User: The target is a bacterial putative glutathione S-transferase-related transmembrane protein, or possibly one domain of it: MQERKNNAANNADTSDREIIMSRLIDAPRELVWEAMTKPEHVVHWWGPNGFTNTLEKMDFRVGGEWHHVMHGPDGKNYPNRSVYTAIDKPHRIEFCTGGTYKGDPNAIFEAIWTFEVVDGQTKVTIHLFFPDAEARKMALEKIGAIEGGNQTLARLAGYVIKT

The starting design is an 85-residue minibinder: SEIEKIVRSLDPKLLEEAIERAKDDPEYAQELNNAIGDYFDETSSREIKKKLLEVAEKLVEKVDGWMGYQAAVQFRLQKKRYEAE

The two are predicted to dock like this:
């Protein structure tokens, strides 16, 4: 998978419902994949700066549920519920948050994570799809989704480089 | 659950109290939001759906941050579905 902007323009710009973030991580893809897919790893790096995690459930398979509580620097607890909707090891993981299946009208967004090998390093890309442009706008403006996503990628990078 | 019973009651005083509690308790806010959505999806009554949308709108007004975002997105999607019927 590639960002649409990197592949030349297509007939329509749908970026008003998408956020795409990426980072080149100085680690083999296999280590990055394990950090993303094993509960004992995910709990240590997931989320924006200052968040910690309690993992309630991580059933890593298509249709499996991922439930965790993010503990914010504000002292509040933020439960998150996601369902894995596609897994193509070691290239790609898809999940929806707030819903139970791909295309669920109750999902607040869908996420696609891809892992590409680039000269012995791993390019990790997060592609978020929102139900409409207003949801994307709220994610950018109210919760800082780009900053939060980039912080999450930096924490993943820091975690895997030390291992 | 107790939150589920509160939502199904559609009692304005119980719902207002629940929304006030949700302001500072994201776990409670998520449970409340989920209960609203579950009943909205379950019922075929347009009157009940309309009342649930009113409750959801008040929740969106009171809850900030990540849970406020989730509530706002759910409310907007539910409203679109209600209006398309």
């Amino acid at each position: 998978m590639q960002e649409r902007k990197n592949n030349a323009a297509n007939n329509a710009d749908t970026s008003d419902r998408e956020i795409i973030m990426s980072r080149l991580i100085d680690a083999p893809r296999e280590l990055v994949w394990e950090a993303m897919t094993k509960p004992e790893h995910v709990v240590h790096w997931w989320g924006p700066n200052g968040f910690t995690n309690t993992l309630e459930k991580m059933d890593f398979r298509v249709g499996g549920e991922w439930h965790h509580v993010m503990h914010g620097p504000d002292g509040k607890n933020y439960p998150n519920r996601s369902v894995y909707t596609a897994i193509d090891k070691p290239h790609r993981i898809e999940f929806c948050t707030g819903g139970t299946y791909k295309g669920d009208p109750n999902a607040i967004f869908e996420a696609i994570w891809t892992f590409e090998v680039v000269d012995g390093q791993t390019k990790v890309t997060i592609h978020l799809f929102f139900p409409d442009a207003e949801a994307r706008k709220m994610a950018l403006e109210k919760i800082g989704a780009i900053e939060g996503g980039n912080q999450t990628l930096a924490r993943l990078a820091g975690y895997v480089i030390k291992t | 659950s107790e939150i589920e019973k509160i939502v199904r009651s559609l009692d304005p005083k119980l719902l207002e109290e629940a929304i006030e509690r949700a302001k500072d308790d994201p776990e409670y806010a998520q449970e409340l939001n989920n209960a609203i959505g579950d009943y909205f999806d379950e019922t075929s009554s347009r009157e009940i759906k309309k009342k649930l949308l009113e409750v959801a709108e008040k929740l969106v007004e009171k809850v900030d941050g990540w849970m406020g975002y989730q509530a706002a997105v759910q409310f907007r999607l539910q409203k679109k579905r209600y209006e398309a019927e």

Where do they meet?

Advisor: Every structure and binding outcome here is predicted by computation, not measured. The binder's helix 3 lies against a target strand carrying Lys76, Tyr78 and Pro79. Its helix 5 covers a largely hydrophobic target surface that includes Ile108, Phe109, Phe130, Met138, Ala139 and Ile143, bordered by Asp132.

User: Binder Tyr69 hydrogen-bonds to the target's Ile108 backbone and nestles among Ile108, Phe130, Met138, Ala139 and Ile143. With Tyr69 to Arg, is binding tightened or loosened?

Advisor: Greatly loosened, by the look of the prediction. No reliable bound arrangement emerges, probably because a charged, flexible chain is a poor substitute for a ring among hydrophobic neighbours. The starting design remains the parent sequence, the one each mutant is built from and compared with.

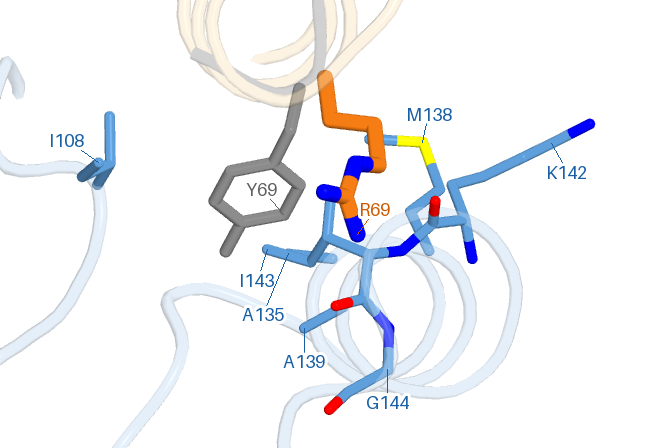
Tyr69 to Arg is overlaid on the parent's pose, with the old side chain gray, the new one orange, and target residues including Ile108, Met138 and Ile143 blue. Only one of the repeated predictions is pictured each time, with dashes for its possible hydrogen bonds; a bond that most other predictions lack is treated as absent in the text.

User: Binder Gln70 rests against target Ile108. Would the Gln70 to Leu mutant outcompete the parent sequence?

Advisor: No, it is predicted to lose. Its placement on the target is uncertain, so contacts cannot explain why leucine fares worse beside a hydrophobic residue.

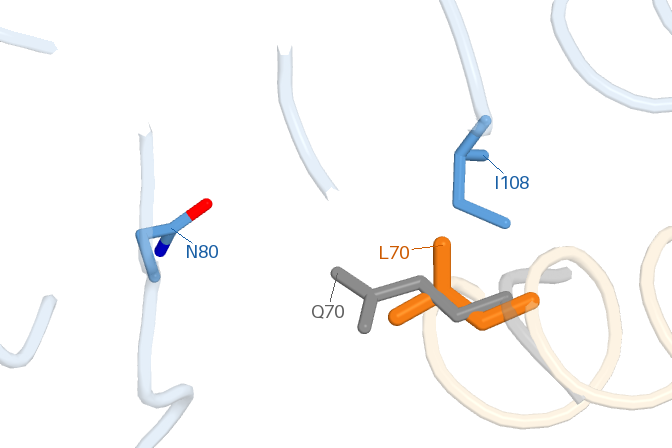
Gln70 to Leu is shown with target Asn80 and Ile108.

User: Binder Lys23, in helix 2, only grazes target Lys76. Summarise the binding consequence of Lys23 to Leu.

Advisor: Essentially unaltered binding is predicted. Leucine brushes the same lysine just as lightly, suggesting that this position contributes little. The change is not kept.

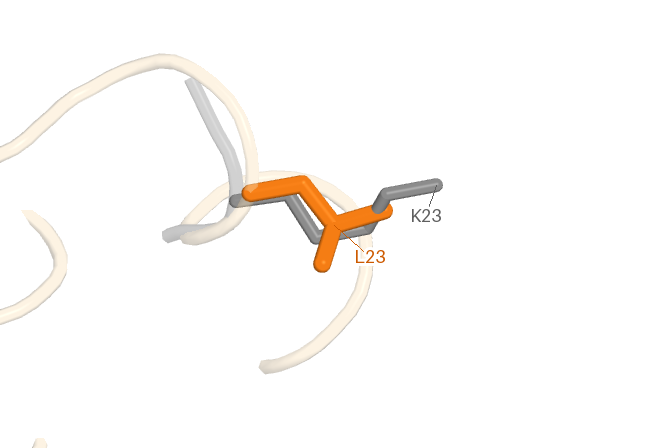
Lys23 to Leu is shown, with no target residue near enough to draw.

User: Binder Arg76, in helix 5, forms a salt bridge with target Asp132 and leans on Glu134. Is Arg76 to Lys harmful or helpful to the complex?

Advisor: Harmful, as modelled, and the mutant has no dependable pose. Lysine preserves the charge, so arginine's longer reach and broader hydrogen-bonding group may matter.

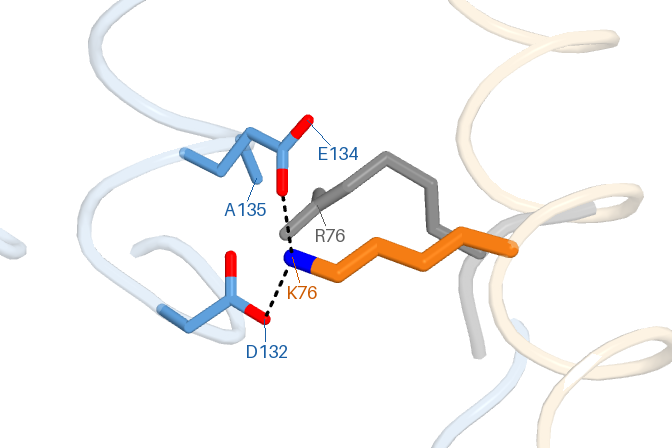
Arg76 to Lys appears beside target Asp132, Glu134 and Ala135.

User: Binder Pro26 touches target Lys76 and Tyr78, binder Glu27 touches target Pro79, and binder Arg76 has that salt bridge. Does combining Pro26 to Ile, Glu27 to Gly and Arg76 to Leu undermine what the parent sequence does well?

Advisor: Yes, it undermines the predicted binding, leaving no convincing pose. Leucine cannot form the salt bridge, and glycine may loosen the start of helix 3, but the three effects cannot be separated.

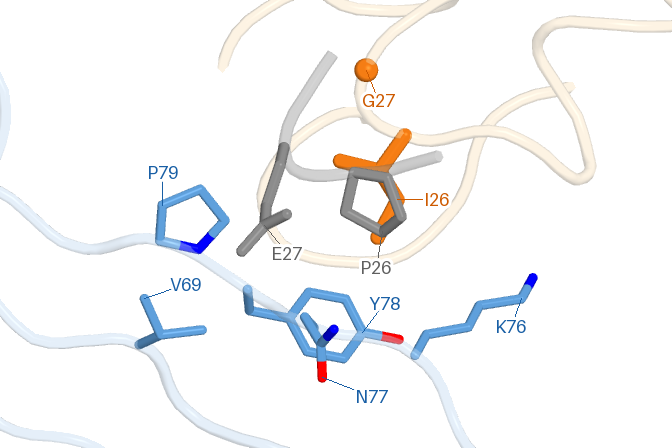
Pro26 to Ile and Glu27 to Gly are shown near target Lys76, Asn77, Tyr78 and Pro79.

User: Return to binder Tyr69, on the hydrophobic patch around target Ile108. With Tyr69 to Lys, is binding tightened or loosened?

Advisor: Sharply loosened, according to the prediction. As with arginine, the binder cannot be placed reliably, which suggests that this patch resists burying a charge.

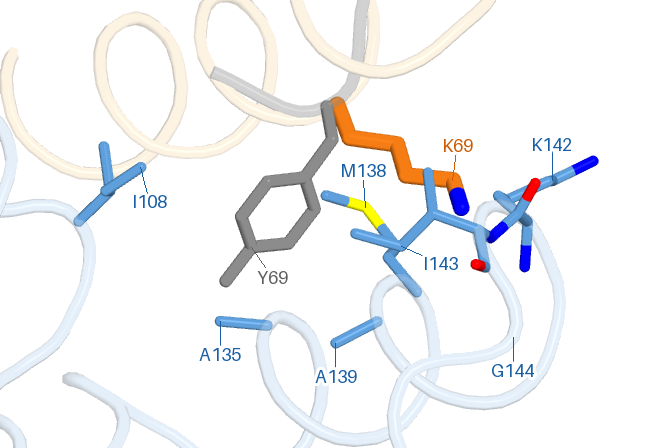
Tyr69 to Lys is overlaid on the parent's pose near target Ile108, Met138 and Ile143.

User: Binder Glu31, in helix 3, has no lasting contact with the target. Would Glu31 to Tyr outcompete the parent sequence?

Advisor: Yes, the prediction suggests it would. Tyrosine settles against target Pro79, and aromatic rings often pair well with proline, which may explain the gain. Binder Glu27 also acquires hydrogen bonds to target Asn77, including a backbone-to-backbone link. In exchange, binder Asp24 loses its salt bridge to target Lys76, binder Gln30 loses its hydrogen bond to the target's Pro79 backbone, and binder Asp41 approaches the like-charged target Asp104. This mutant becomes the parent sequence.

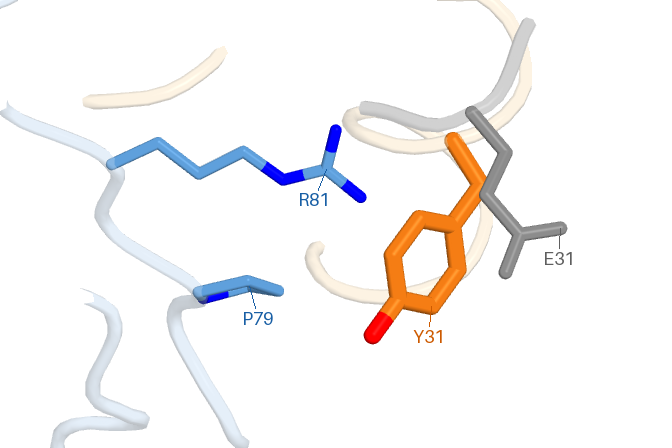
Glu31 to Tyr is shown with target Pro79 and Arg81.

User: Binder Gln70 still lies against target Ile108. Summarise the binding consequence of Gln70 to Met.

Advisor: Predicted binding is about the same. Methionine keeps that contact, and binder Tyr69 adds a hydrogen bond to the target's Ala135 backbone. Extra hydrophobicity alone seems insufficient here, and the parent keeps glutamine.

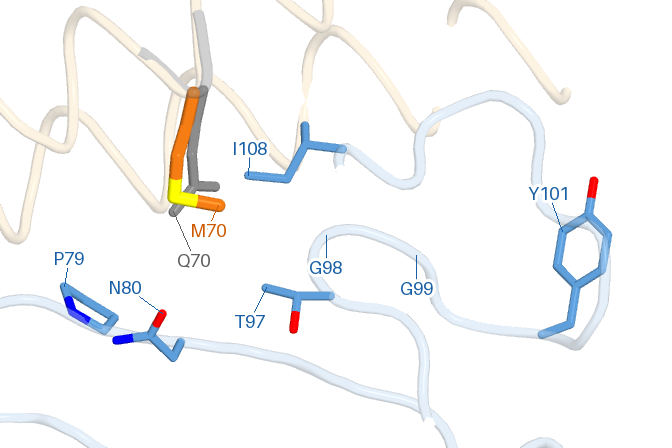
Gln70 to Met appears among target residues including Asn80, Tyr101 and Ile108.

User: Binder Gln30 touches target Pro79, binder Asn34 skims target Arg81, and binder Gln70 meets target Ile108. Together, are Gln30 to Phe, Asn34 to Glu and Gln70 to Val harmful or helpful?

Advisor: Helpful, by a large predicted margin. Phe30 spans target Pro79 and Arg81, while Glu34 only skims that arginine. Val70 lies against target Ile108, now joined by binder Gln74. A ring across the strand, an acid near a positive charge and a compact hydrophobic group could each contribute, but none is tested alone. All three enter the parent sequence.

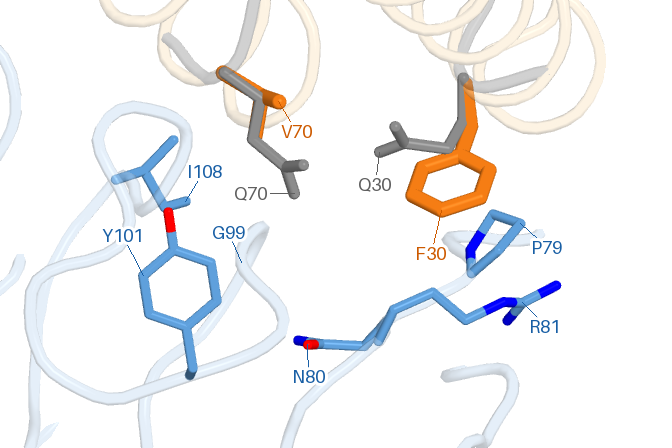
Gln30 to Phe and Gln70 to Val are shown with target Pro79, Arg81 and Ile108.

User: Binder Glu27 hydrogen-bonds to target Asn77 and touches Pro79, and binder Glu34 grazes target Arg81. The binder's own Arg81 hydrogen-bonds to the target loop at Pro105 and Asn106. Does combining Glu27 to Asp, Glu34 to Ile and Arg81 to Glu undermine the parent sequence?

Advisor: Yes, severely, in the prediction. Asp27 keeps the backbone link to target Asn77 but loses the other hydrogen bond, Ile34 finds no steady partner, and Glu81 turns to target Tyr101 and Lys102. Binder Tyr69 also loses its bond to target Ile108 and its contact with Phe130. A new salt bridge to target Lys102 apparently cannot offset the losses, though no single change can be blamed.

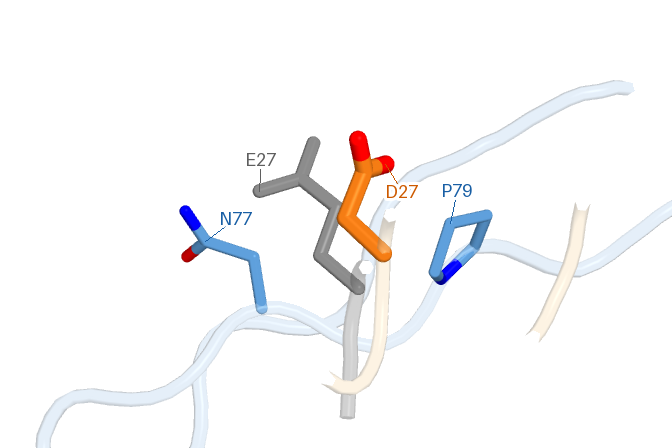
Glu27 to Asp is shown beside target Asn77 and Pro79.

User: Binder Tyr31 rests on target Pro79. Binder Trp66 contacts target Tyr78, Ile108, Phe109 and Ile143, while binder Met67 hardly reaches target Tyr78 and Pro79. With Tyr31 to Glu, Trp66 to Tyr and Met67 to Tyr, is binding tightened or loosened?

Advisor: Much loosened, as computed. Tyr67 lies against target Tyr78 and Pro79 and hydrogen-bonds to the latter's backbone. However, Glu31 leaves that proline, Tyr66 misses target Ile108 and Phe109, and binder Glu27 loses its backbone link to target Asn77. Undoing the favourable Tyr31 probably accounts for part of the drop, and the smaller ring at 66 may add to it.

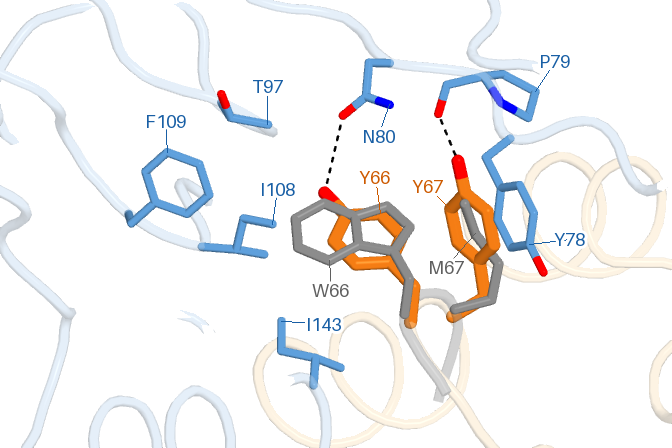
Trp66 to Tyr and Met67 to Tyr appear with target Tyr78, Pro79, Phe109 and Ile143.

User: Binder Asp24 and Glu27 hydrogen-bond to target Lys76 and Asn77 respectively, and binder Phe30 covers target Pro79 and Arg81. Would a mutant with Asp24 to Met, Glu27 to Ser and Phe30 to Tyr outcompete the parent sequence?

Advisor: No, it is expected to lose. Tyr30 keeps the ring's contacts, but Met24 scarcely reaches target Lys76, and Ser27 holds target Asn77 only through the backbone. Binder Trp66 and Tyr69 also part from target Phe109 and Ile108 respectively. Weaker anchoring along the strand may be responsible, although the changes are not isolated.

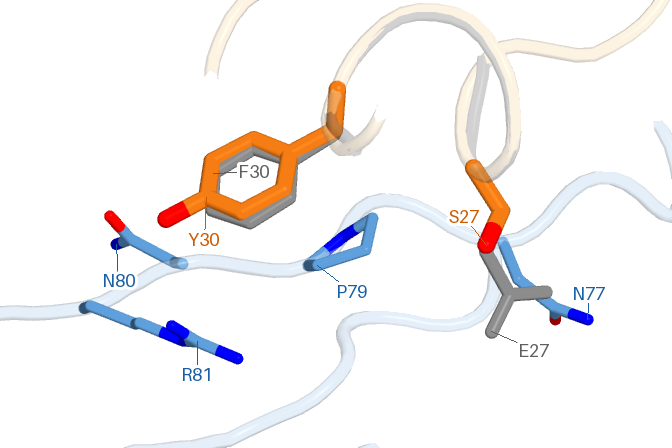
Glu27 to Ser and Phe30 to Tyr are shown with target Asn77, Pro79 and Arg81.

User: In the parent sequence, binder Tyr69 has its original contacts and also touches target Ala135. Summarise the binding consequence of Tyr69 to Pro.

Advisor: Greatly reduced binding is predicted. Proline reaches only target Met138 and Ile143, the binder shifts, and its Val73 comes away from target Ile108 and Ala135. Proline probably both underfills the site and distorts helix 5.

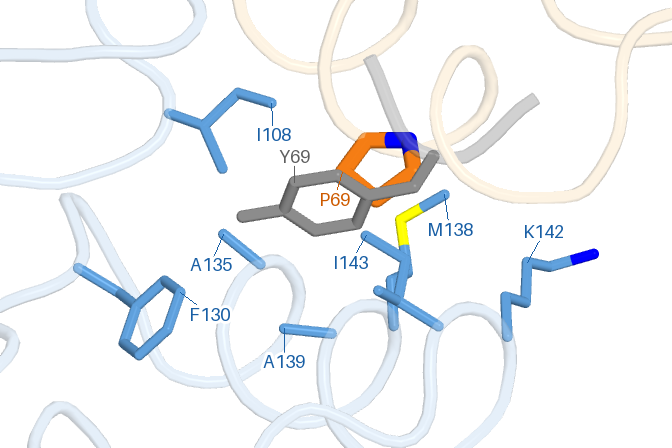
Tyr69 to Pro is shown with target Ile108, Phe130, Met138 and Ile143.

User: At that same hydrophobic patch, is binder Tyr69 to Ser harmful or helpful?

Advisor: Very harmful, as modelled. Serine touches only target Ile143, and binder Gln74 and Arg81 lose their links to target Ile108 and Asn106 respectively. A small polar side chain apparently cannot replace the ring's broad hydrophobic surface.

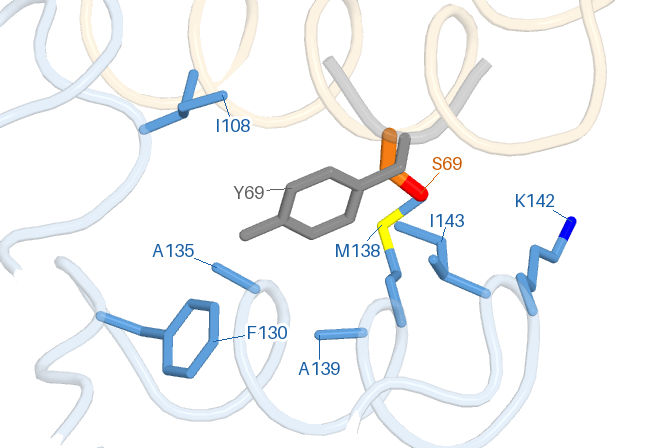
Tyr69 to Ser appears with target Ile108, Phe130, Met138 and Ile143.

User: Binder Glu34 makes only glancing contact with target Arg81. Does Glu34 to Trp undermine the parent sequence?

Advisor: No, it keeps pace in predicted binding. Tryptophan lies against target Arg81 and Gly98, while binder Asp24 loses its hydrogen bond to target Lys76. The added surface may simply balance that loss and the missing charge attraction. Glu34 stays.

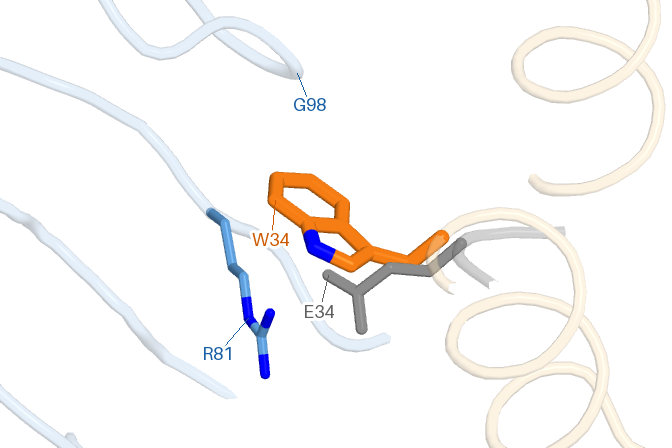
Glu34 to Trp is shown beside target Arg81 and Gly98.

User: Binder Tyr69 sets its ring in the hydrophobic patch and hydrogen-bonds to the target's Ile108 backbone. With Tyr69 to Phe, is binding tightened or loosened?

Advisor: Tightened, by the look of the prediction. The hydrogen bond goes, but the ring now reaches target Phe109 alongside Ile108, Phe130, Met138, Ala139 and Ile143. Binder Val73 and Leu77 gain contacts with target Pro131 and Asn106 respectively, while binder Trp66 and Gln74 leave target Ile108. Burying the hydroxyl may cost more than its bond repays. Phe69 is carried forward.

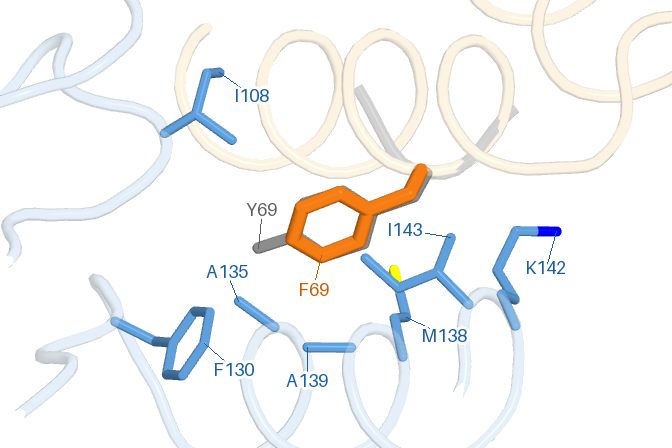
Tyr69 to Phe is shown with target Ile108, Phe130, Met138 and Ile143.

User: Which design ranks highest overall?

Advisor: The one combining Gln30 to Phe, Glu31 to Tyr, Asn34 to Glu, Tyr69 to Phe and Gln70 to Val. Its predicted binding is far better than the starting design's, and its interface is modelled with confidence.

Its sequence is: SEIEKIVRSLDPKLLEEAIERAKDDPEYAFYLNEAIGDYFDETSSREIKKKLLEVAEKLVEKVDGWMGFVAAVQFRLQKKRYEAE

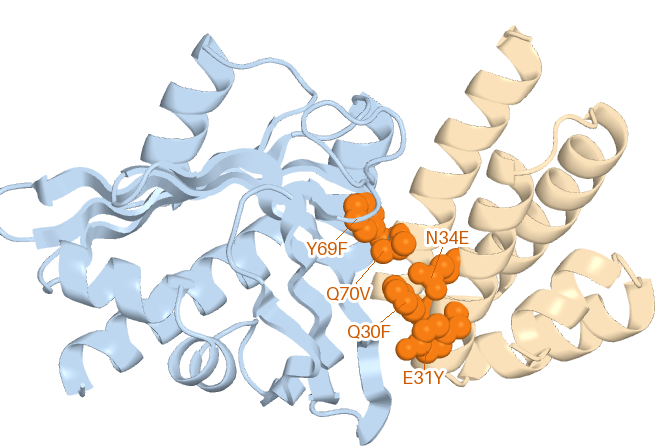
The whole complex is shown with the target pale blue, the binder pale orange, and side chains that differ from the start as orange spheres.

User: What does this target want from a binder?

Advisor: On binder helix 5, the predictions favour an aromatic ring at 69, with phenylalanine ahead of tyrosine. Binder Trp66, Val70, Val73 and Leu77 extend the hydrophobic face. At its edge, binder Arg76 and Lys80 pair with target Asp132, and binder Arg81 hydrogen-bonds to target Asn106.

On helix 3, they favour Tyr31 against target Pro79. The best design also has Phe30 across target Pro79 and Arg81, and Glu27 linked by its backbone to target Asn77, though those choices are tested only in combinations. Binder Glu34 ends up in a salt bridge with target Arg81, but tryptophan does about as well where tried.

The predictions argue most strongly against a positive charge, serine or proline at binder position 69. They also disfavour leucine at 70 and replacing Arg76, even with lysine. Mutants that shrink binder Glu27 or Trp66 fare worse too, although each carries other changes.